The target is the copper chaperone PCu(A)C from Thalassotalea euphylliae.

Target sequence: MKLFVQLITAVTLFTASFHSVAKSAEIVVEDAYVREVIPGNSVTSAYMTITNQGGQAIKLVAAKSDDIPLIEIHEHTMHDGMMKMGQVAFVEIDANAQVKLQPMGLHLMMFDLEQPLAAGQQIAVTLVFDNNTSLDVNLPVRSIKTMKKQAKHHHH

Starting minibinder sequence: MSEKEMLTIEGVQKIFNKLKDDPEAFFEEASSIAGLLFEHAPNKKKKEIAKQMLKFLQKLKEKGLKNIKDKKVRKKLKADIDVLFADYLELIN

Predicted structure:
Amino acid sequence: MKLFVQLITAVTLFTASFHSVAKSAEIVVEDAYVREVIPGNSVTSAYMTITNQGGQAIKLVAAKSDDIPLIEIHEHTMHDGMMKMGQVAFVEIDANAQVKLQPMGLHLMMFDLEQPLAAGQQIAVTLVFDNNTSLDVNLPVRSIKTMKKQAKHHHH
Amino acid sequence: MSEKEMLTIEGVQKIFNKLKDDPEAFFEEASSIAGLLFEHAPNKKKKEIAKQMLKFLQKLKEKGLKNIKDKKVRKKLKADIDVLFADYLELIN
């Protein structure tokens, strides 16, 4: 009888340890890039996939860069048959979920570029979340033509 | 149903009248119609719809923005056009 109680207590302690690890918040950013500036344009955009591995929802509230004077979170999304365009205050990422910043959707809009962004450059961006954490991400600048030409040149 | 059948002469005239009075509303409505057509189109048609949008956005940037007197509105609309143009260009490349 005492051995059974000790075994149950040990199992309970192990499950409690697993609970505390599951409460850790982890943010993973993948497939991040900045679009090369098209000649004649004064703005560009950045894209990424943000995964929240934590147990609580978080909000992306800002993005900053020493290389880009102004970055805003924007949308070009369909709501009830209407295109919504413009700045949003945040992007919510539910616990254990992901959000894509992608063409025809949510994006970082980059304004007032002082220099052209050329393909192959790396742009450092700091993502700021509502829990006072931040995440530094290096974004390669991608060419629309160069990326697609390289893909088409590689035959399947 | 073709995209041309969704745009009637009355519908097109109504859109042009909004450009004269409310260029932001015109751009949003025109972009909404195009986005809806693109979203519901068969995959084999999406590239052709994207090419038509590139032509529309280029014409809007060249001719439509000149009619907007408010510099803040013109800059904002130009920025939205530039991003959408790049979005559609990426889809056809």
């Amino acid at each position: 009888m005492k051995l059974f109680v000790q075994l149950i207590t040990a199992v309970t302690l192990f499950t409690a340890s697993f609970h505390s690890v599951a409460k850790s918040a982890e943010i993973v950013v993948e497939d991040a890039y900045v679009r090369e500036v098209i000649p004649g344009n004064s703005v560009t955009s950045a894209y990424m996939t943000i995964t929240n591995q934590g147990g609580q929802a978080i909000k992306l509230v800002a993005a900053k860069s020493d290389d880009i004077p102004l970055i805003e979170i924007h949308e070009h999304t369909m709501h009830d048959g209407m295109m919504k365009m413009g700045q949003v205050a945040f992007v919510e990422i539910d616990a254990n979920a992901q959000v894509k910043l992608q063409p025809m959707g949510l994006h970082l809009m980059m304004f007032d570029l002082e220099q052209p962004l050329a393909a192959g450059q790396q742009i450092a961006v700091t993502l700021v979340f509502d829990n006072n954490t931040s995440l530094d991400v290096n974004l390669p600048v991608r060419s629309i033509k160069t990326m697609k030409k390289q893909a088409k040149h590689h035959h399947h | 149903m073709s995209e041309k059948e969704m745009l009637t002469i009355e519908g097109v005239q109504k859109i042009f009248n909004k450009l004269k009075d409310d260029p932001e509303a015109f751009f949003e409505e025109a972009s909404s119609i195009a986005g809806l057509l693109f979203e519901h189109a068969p995959n084999k048609k999406k590239k052709e719809i994207a090419k038509q949008m590139l032509k529309f956005l280029q014409k809007l940037k060249e001719k439509g923005l000149k009619n907007i007197k408010d510099k803040k509105v013109r800059k904002k609309l130009k920025a939205d056009i530039d991003v959408l143009f790049a979005d559609y260009l990426e889809l056809i490349n």

All structures here are computed, and every statement about binding is a prediction from a modeled interface, not a measurement.

## Candidate 1: A79V+L91I

Bearing A79V+L91I, the binder is predicted to bind less strongly than the reference (the best design so far, here the starting one). Both positions lie in binder helix 5. Val79 rests on target Val43 as alanine did, and Ile91, like leucine, only grazes target Met104. Binder Asp87 gains a hydrogen bond to target His76, but binder Lys75 loses its salt bridge to Asp112 and binder Val83 leaves His107. The β-branched side chains may seat the helix less well. Neither is kept.

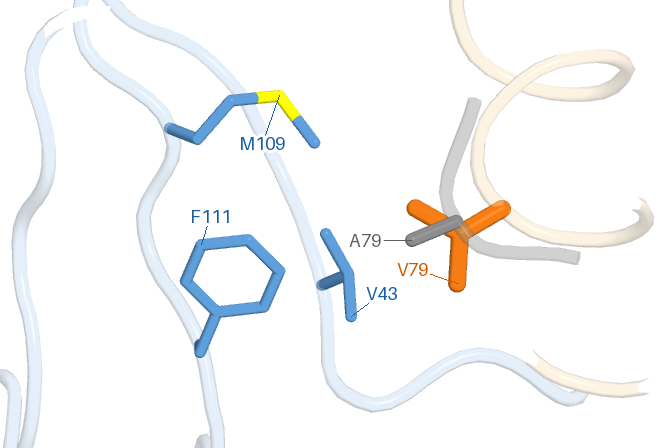
A79V near target Val43, Met109 and Phe111, with the old side chain in gray, the new one in orange and target residues in blue. Each close-up shows one of several predicted models, with close polar atoms joined by dashes; the text goes by what most predictions agree on, which may be fewer bonds.

## Candidate 2: K61M+L89Q

The predicted takeaway for K61M+L89Q is that binding holds steady. In binder helix 4, methionine gives up the hydrogen bond from Lys61 to target Asn41. In helix 5, Gln89 lies against target Ile144 as leucine did. Salt bridges form from binder Glu28 to target Lys84 and from binder Lys76 to target Glu72, while some packing on target Met85, Asn41 and His76 disappears. Gains and losses may cancel, and the reference stays.

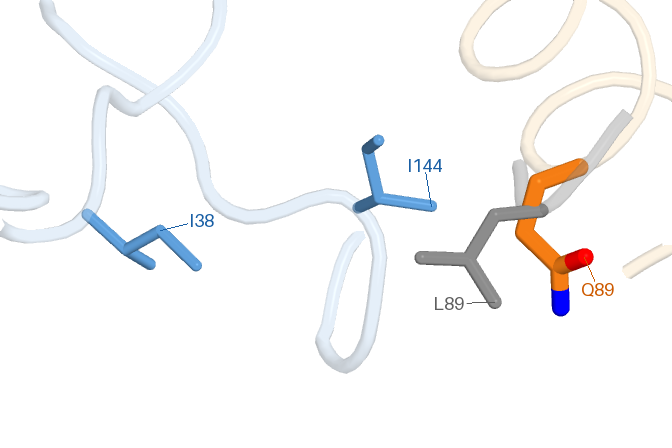
L89Q beside target Ile38 and Ile144.

## Candidate 3: K75A+L89R

Introducing K75A+L89R lowers predicted binding. Alanine removes the salt bridge between binder Lys75 and target Asp112, and Arg89 hardly reaches target Ile144, which leucine packed against. Binder Lys61 and Asp82 also let go of target Asn41. Either the missing charge pair or a charged side chain facing a hydrophobic one could be responsible. Both mutations are dropped.

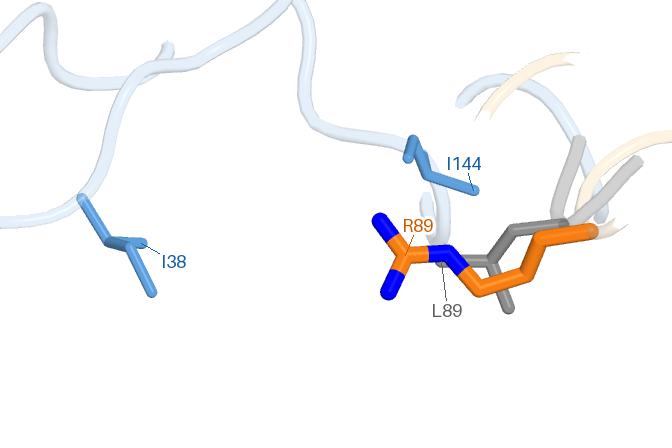
L89R beside target Ile38 and Ile144.

## Candidate 4: D87Y+E90L

D87Y+E90L is expected to weaken binding sharply, and the model finds no reliable docking arrangement. In the reference, both of these helix 5 acids form salt bridges with target Arg35. Binder Asp87 also hydrogen-bonds to target Tyr47 and the Met104 backbone, and packs against Pro103 and Met104. Tyrosine and leucine cannot supply the negative charge, so the pair probably removes a central anchor. The reference is unchanged.

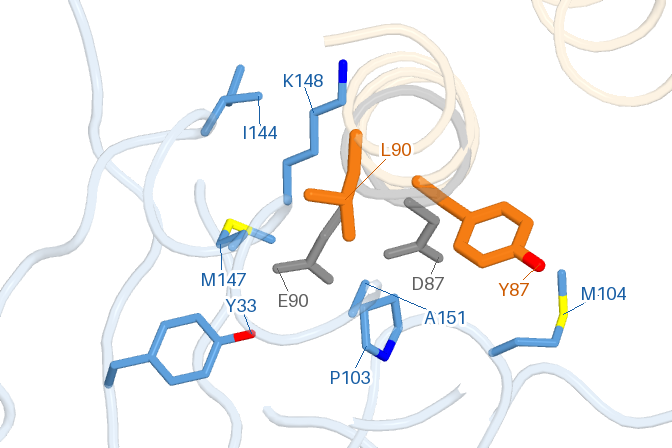
D87Y+E90L with target residues including Tyr33, Pro103, Met104 and Met147.

## Candidate 5: F27L+K45E

F27L+K45E against the reference: the predicted advantage goes to the candidate. Leu27, in binder helix 3, packs on target Met85 as phenylalanine did, and position 45 in helix 4 has no lasting target contact either way. Binder Ala79 now meets target Met109 and Phe111, and binder Leu84 meets Met85, although the Asp87 hydrogen bond to target Tyr47 and the Asn93 contact with target Lys148 are lost. The smaller leucine may let helix 5 settle closer, but the mutations are not tested apart. Both carry forward in the new reference.

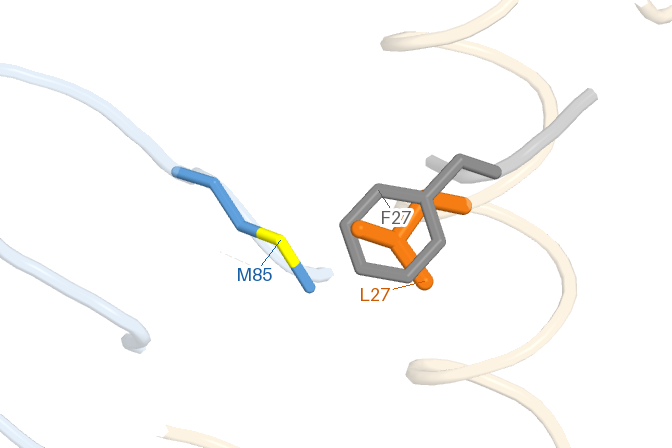
F27L next to target Met85.

## Candidate 6: S31Y+A86W

With S31Y+A86W, the binder is predicted to bind much less strongly. In helix 3, Tyr31 only brushes target Met83, where serine packed. In helix 5, Trp86 keeps alanine's contact with target Arg35 and adds Ile144. Elsewhere, binder Glu28 stops packing on target Met85, and hydrogen bonds from binder Lys61 to Asn41 and Asp80 to His76 break. Large rings in place of small side chains plausibly prop the surfaces apart. Neither is retained.

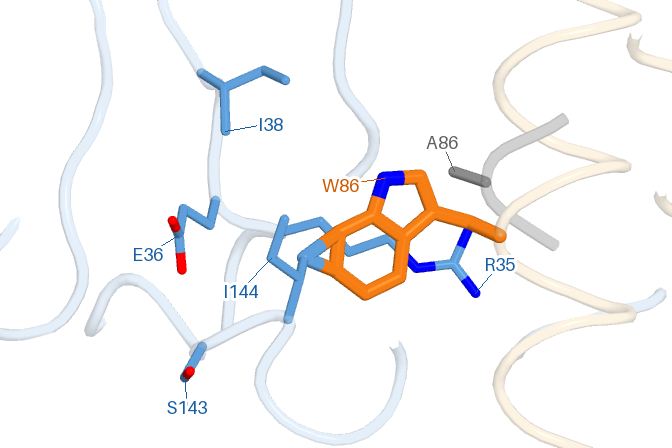
A86W among target Arg35, Glu36, Ile38 and Ile144.

## Candidate 7: L84K+A86I

For L84K+A86I, the modeled takeaway is that binding deteriorates severely, with no trustworthy pose. In the reference, binder Leu84 lies on target His76 and Met85, and binder Ala86 sits against Arg35. Lysine would bring a charge into a largely nonpolar contact, and isoleucine would add branched bulk beside the arginine. Either could dislodge helix 5, and both are discarded.

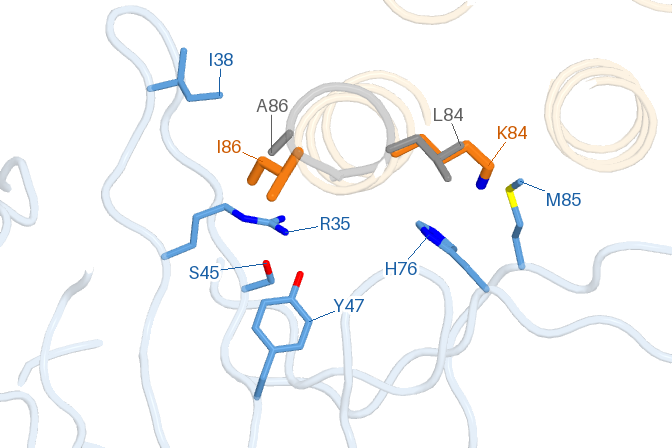
L84K+A86I laid onto the earlier design's pose, near target Arg35, Tyr47, His76 and Met85.

## Candidate 8: D80G+N93Q

Introducing D80G+N93Q reduces predicted binding. Binder Asp80 hydrogen-bonds to target His76 and packs on Met85, whereas glycine scarcely touches His76 and tends to destabilize a helix. At the binder's C-terminus, Gln93 reaches target Ile144, Lys145 and Lys148, where asparagine only skimmed Ile144. The extra contact at the tail apparently fails to offset the loss within helix 5, so the reference stands.

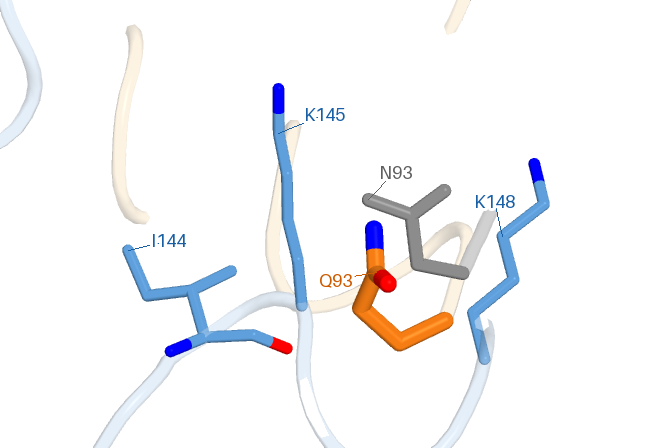
N93Q alongside target Ile144, Lys145 and Lys148.

## Candidate 9: L89W+E90Y

L89W+E90Y is expected to weaken binding greatly. Binder Trp89 lies on target Thr146 instead of Ile144, leucine's partner. Tyr90 still touches target Arg35 but cannot form glutamate's salt bridge. As in candidate 4, a steep decline accompanies the removal of Glu90, suggesting that its charge matters, though the bulky tryptophan may share the blame. Neither mutation is kept.

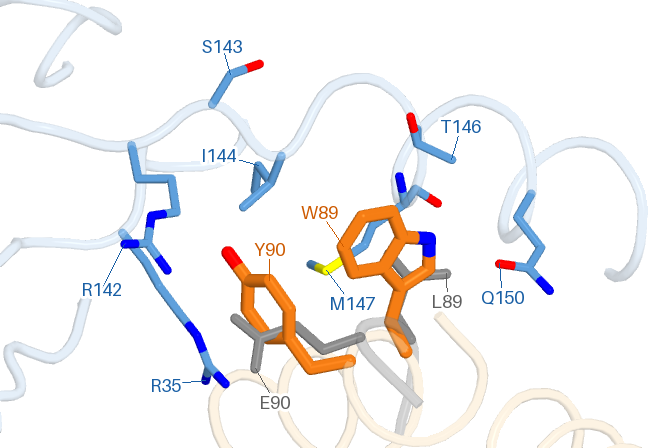
L89W+E90Y near target Arg35, Ile144 and Thr146, with the old binder laid onto the new pose.

## Candidate 10: E28Q+K61Q

Between E28Q+K61Q and the reference, predicted binding is a tie. Binder Glu28 packs on target Met85 and hydrogen-bonds to its backbone, while glutamine bonds to the backbone of target Met83 instead. Gln61 loses lysine's hydrogen bond to target Asn41. Together with candidate 2, this suggests that the Lys61 contact is dispensable. The reference stays.

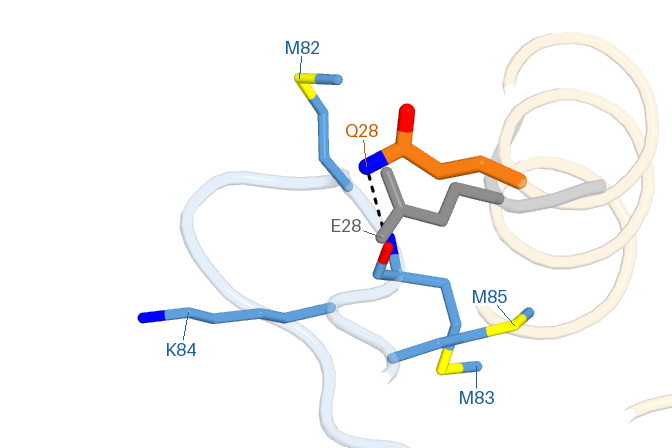
E28Q beside target Met82, Met83, Lys84 and Met85.

## Candidate 11: F38I+E48K

Bearing F38I+E48K, the binder is predicted to bind far more strongly. Neither position 38 in helix 3 nor position 48 in helix 4 holds a stable target contact before or after, yet the pose shifts. Binder Leu27 and Glu28 leave target Met85, and binder Ser31 leaves Met83. In exchange, Ile9 and Glu10 of binder helix 2 pack on target Ile144, and Gln52 of helix 4 packs on Met78.

Direct contacts by the mutated residues do not explain the gain. A smaller hydrophobic side chain and a reversed charge may alter how the binder's helices sit together, but neither can be credited alone. Both carry forward in the new reference.

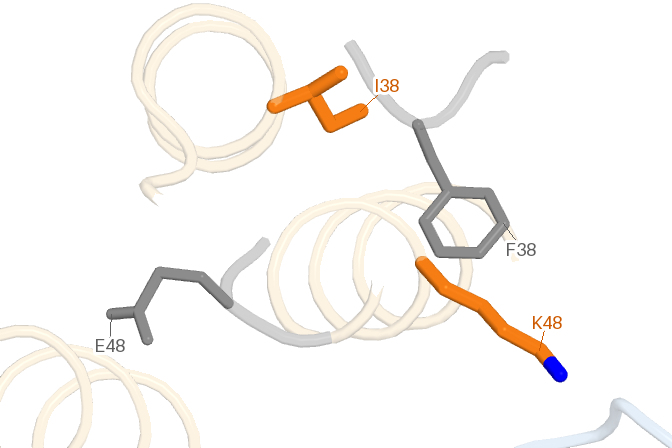
F38I+E48K with the old binder laid onto the new pose and no target residue close enough to be drawn.

## Candidate 12: E10K+I49R

The takeaway for E10K+I49R is that predicted binding falls steeply. Binder Lys10 keeps glutamate's contact with target Ile144 and adds Ile38. Arg49, in helix 4, packs on target Met78 and Met104, where isoleucine only grazed Met83 and Met104. However, binder Met53 leaves target Met83, Asp87 stops packing on Tyr47, and Glu90 loses a hydrogen bond to Tyr33. Positive charge may be unwelcome near target Lys145 and Lys148, or among the methionines. Both mutations are dropped.

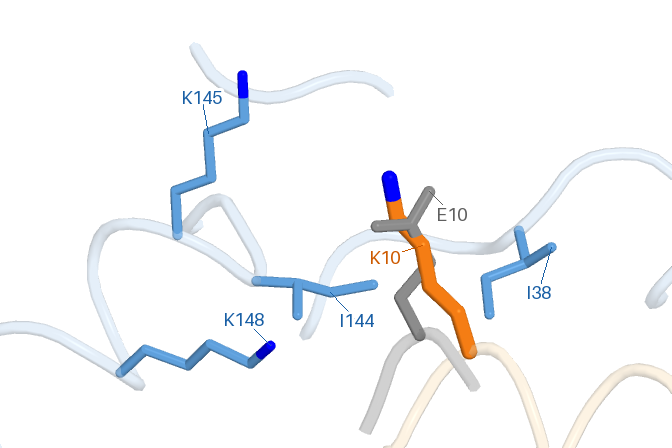
E10K near target Ile38, Ile144, Lys145 and Lys148.

## Candidate 13: Q13N+K20T

Introducing Q13N+K20T leaves predicted binding intact. Gln13, in binder helix 2, lightly touches target Arg35, Glu36, Ile38, Asn41 and Ile144, while the shorter asparagine settles on Asn41. In a binder loop, Thr20 loses lysine's faint contact with target Gly40. These peripheral contacts seem to contribute little, and the reference is unchanged.

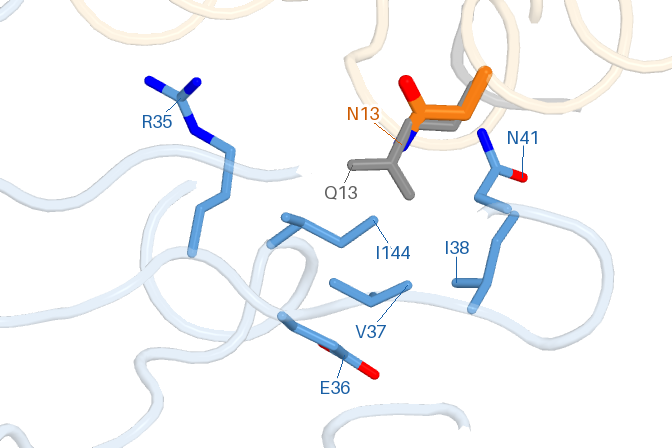
Q13N near target Arg35, Glu36, Ile38, Asn41 and Ile144.

## Candidate 14: V83K+A86K

V83K+A86K is expected to weaken binding drastically, and no dependable complex emerges. In the reference, binder Val83 nestles among target Ser45, His76, His107 and Met109, while binder Ala86 lies against Arg35. Lysine at 83 would probably bury a long, charged side chain in that pocket, and lysine at 86 would face a like charge. Neither is retained.

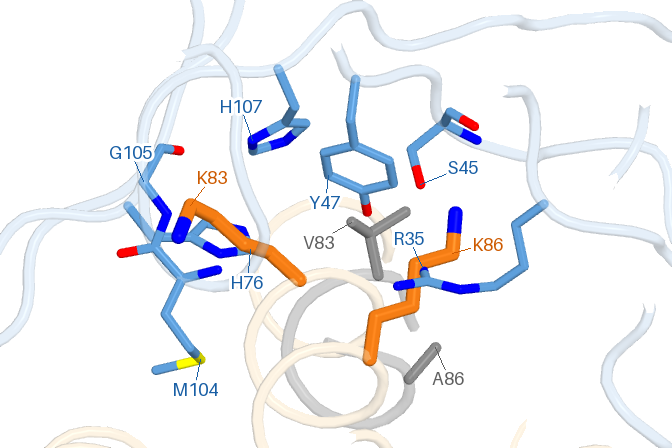
V83K+A86K laid onto the earlier design's pose, near target Arg35, Ser45, His76 and His107.

## Candidate 15: K59Y+L84N

K59Y+L84N against the reference is a predicted draw. In helix 4, Tyr59 loses lysine's slight contact with target Met82, which binder Lys55 now packs against. Asn84 keeps leucine's contacts with target His76, Met85 and Met104, but not Met83. Position 84 therefore seems able to take a neutral polar side chain of similar size, so the result of candidate 7 may reflect lysine's charge or length, or the accompanying A86I. The reference stays.

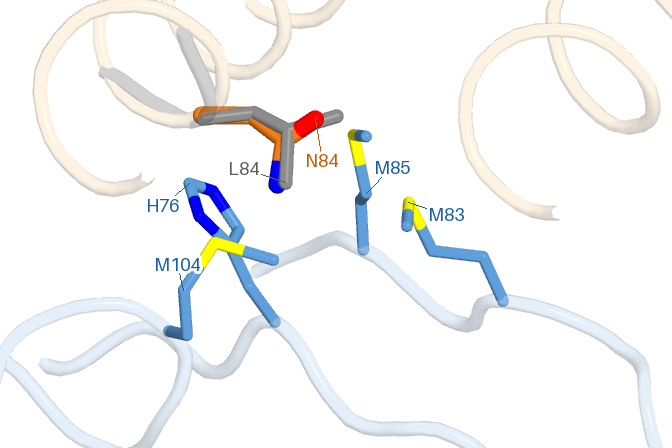
L84N among target His76, Met83, Met85 and Met104.

## What the predictions favor

The best design is candidate 11, which carries F27L+K45E+F38I+E48K. It has a confidently modeled interface and is predicted to bind far better than the starting design.

Final sequence: MSEKEMLTIEGVQKIFNKLKDDPEAFLEEASSIAGLLIEHAPNKEKKKIAKQMLKFLQKLKEKGLKNIKDKKVRKKLKADIDVLFADYLELIN

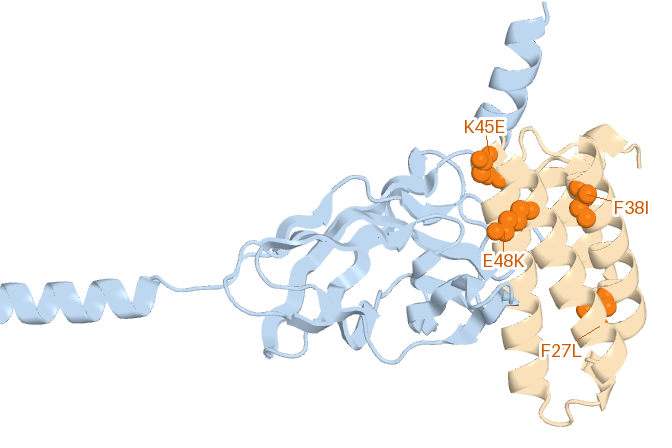
The final complex, with the target in pale blue, the binder in pale orange and side chains that differ from the start as orange spheres.

Binder helix 5 carries most of the interface, and the predictions favor keeping acids at positions 87 and 90. Both pair with target Arg35, with Asp87 also hydrogen-bonding to Tyr47 and the Met104 backbone, and Glu90 to Tyr33. Earlier in the helix, binder Asp80 hydrogen-bonds to target His74, and binder Lys76 pairs with Glu72.

Between these polar anchors, compact, uncharged side chains are favored: binder Ala79 against target Val43 and Phe111, Val83 in the pocket of Ser45, His76, His107 and Met109, and Ala86 against Arg35. Binder position 84 accepts leucine or asparagine, and Leu91 covers target Pro103 and Met104. Around this core, binder Gln52 packs on target Met78, Met53 and Phe56 on Met83, Phe56 also on Met85, and Ile9 and Glu10 on Ile144. Binder positions 13, 20, 59 and 61 appear tolerant.

The predictions disfavor removing the acids that face target Arg35, enlarging binder Ala86, placing glycine at binder position 80, and adding positive charge at the histidine pocket or among the methionines. All these mutations came in pairs, so individual blame remains an inference. Positions away from the target also deserve attention, since the large predicted gain comes from mutations that make no steady contact with it.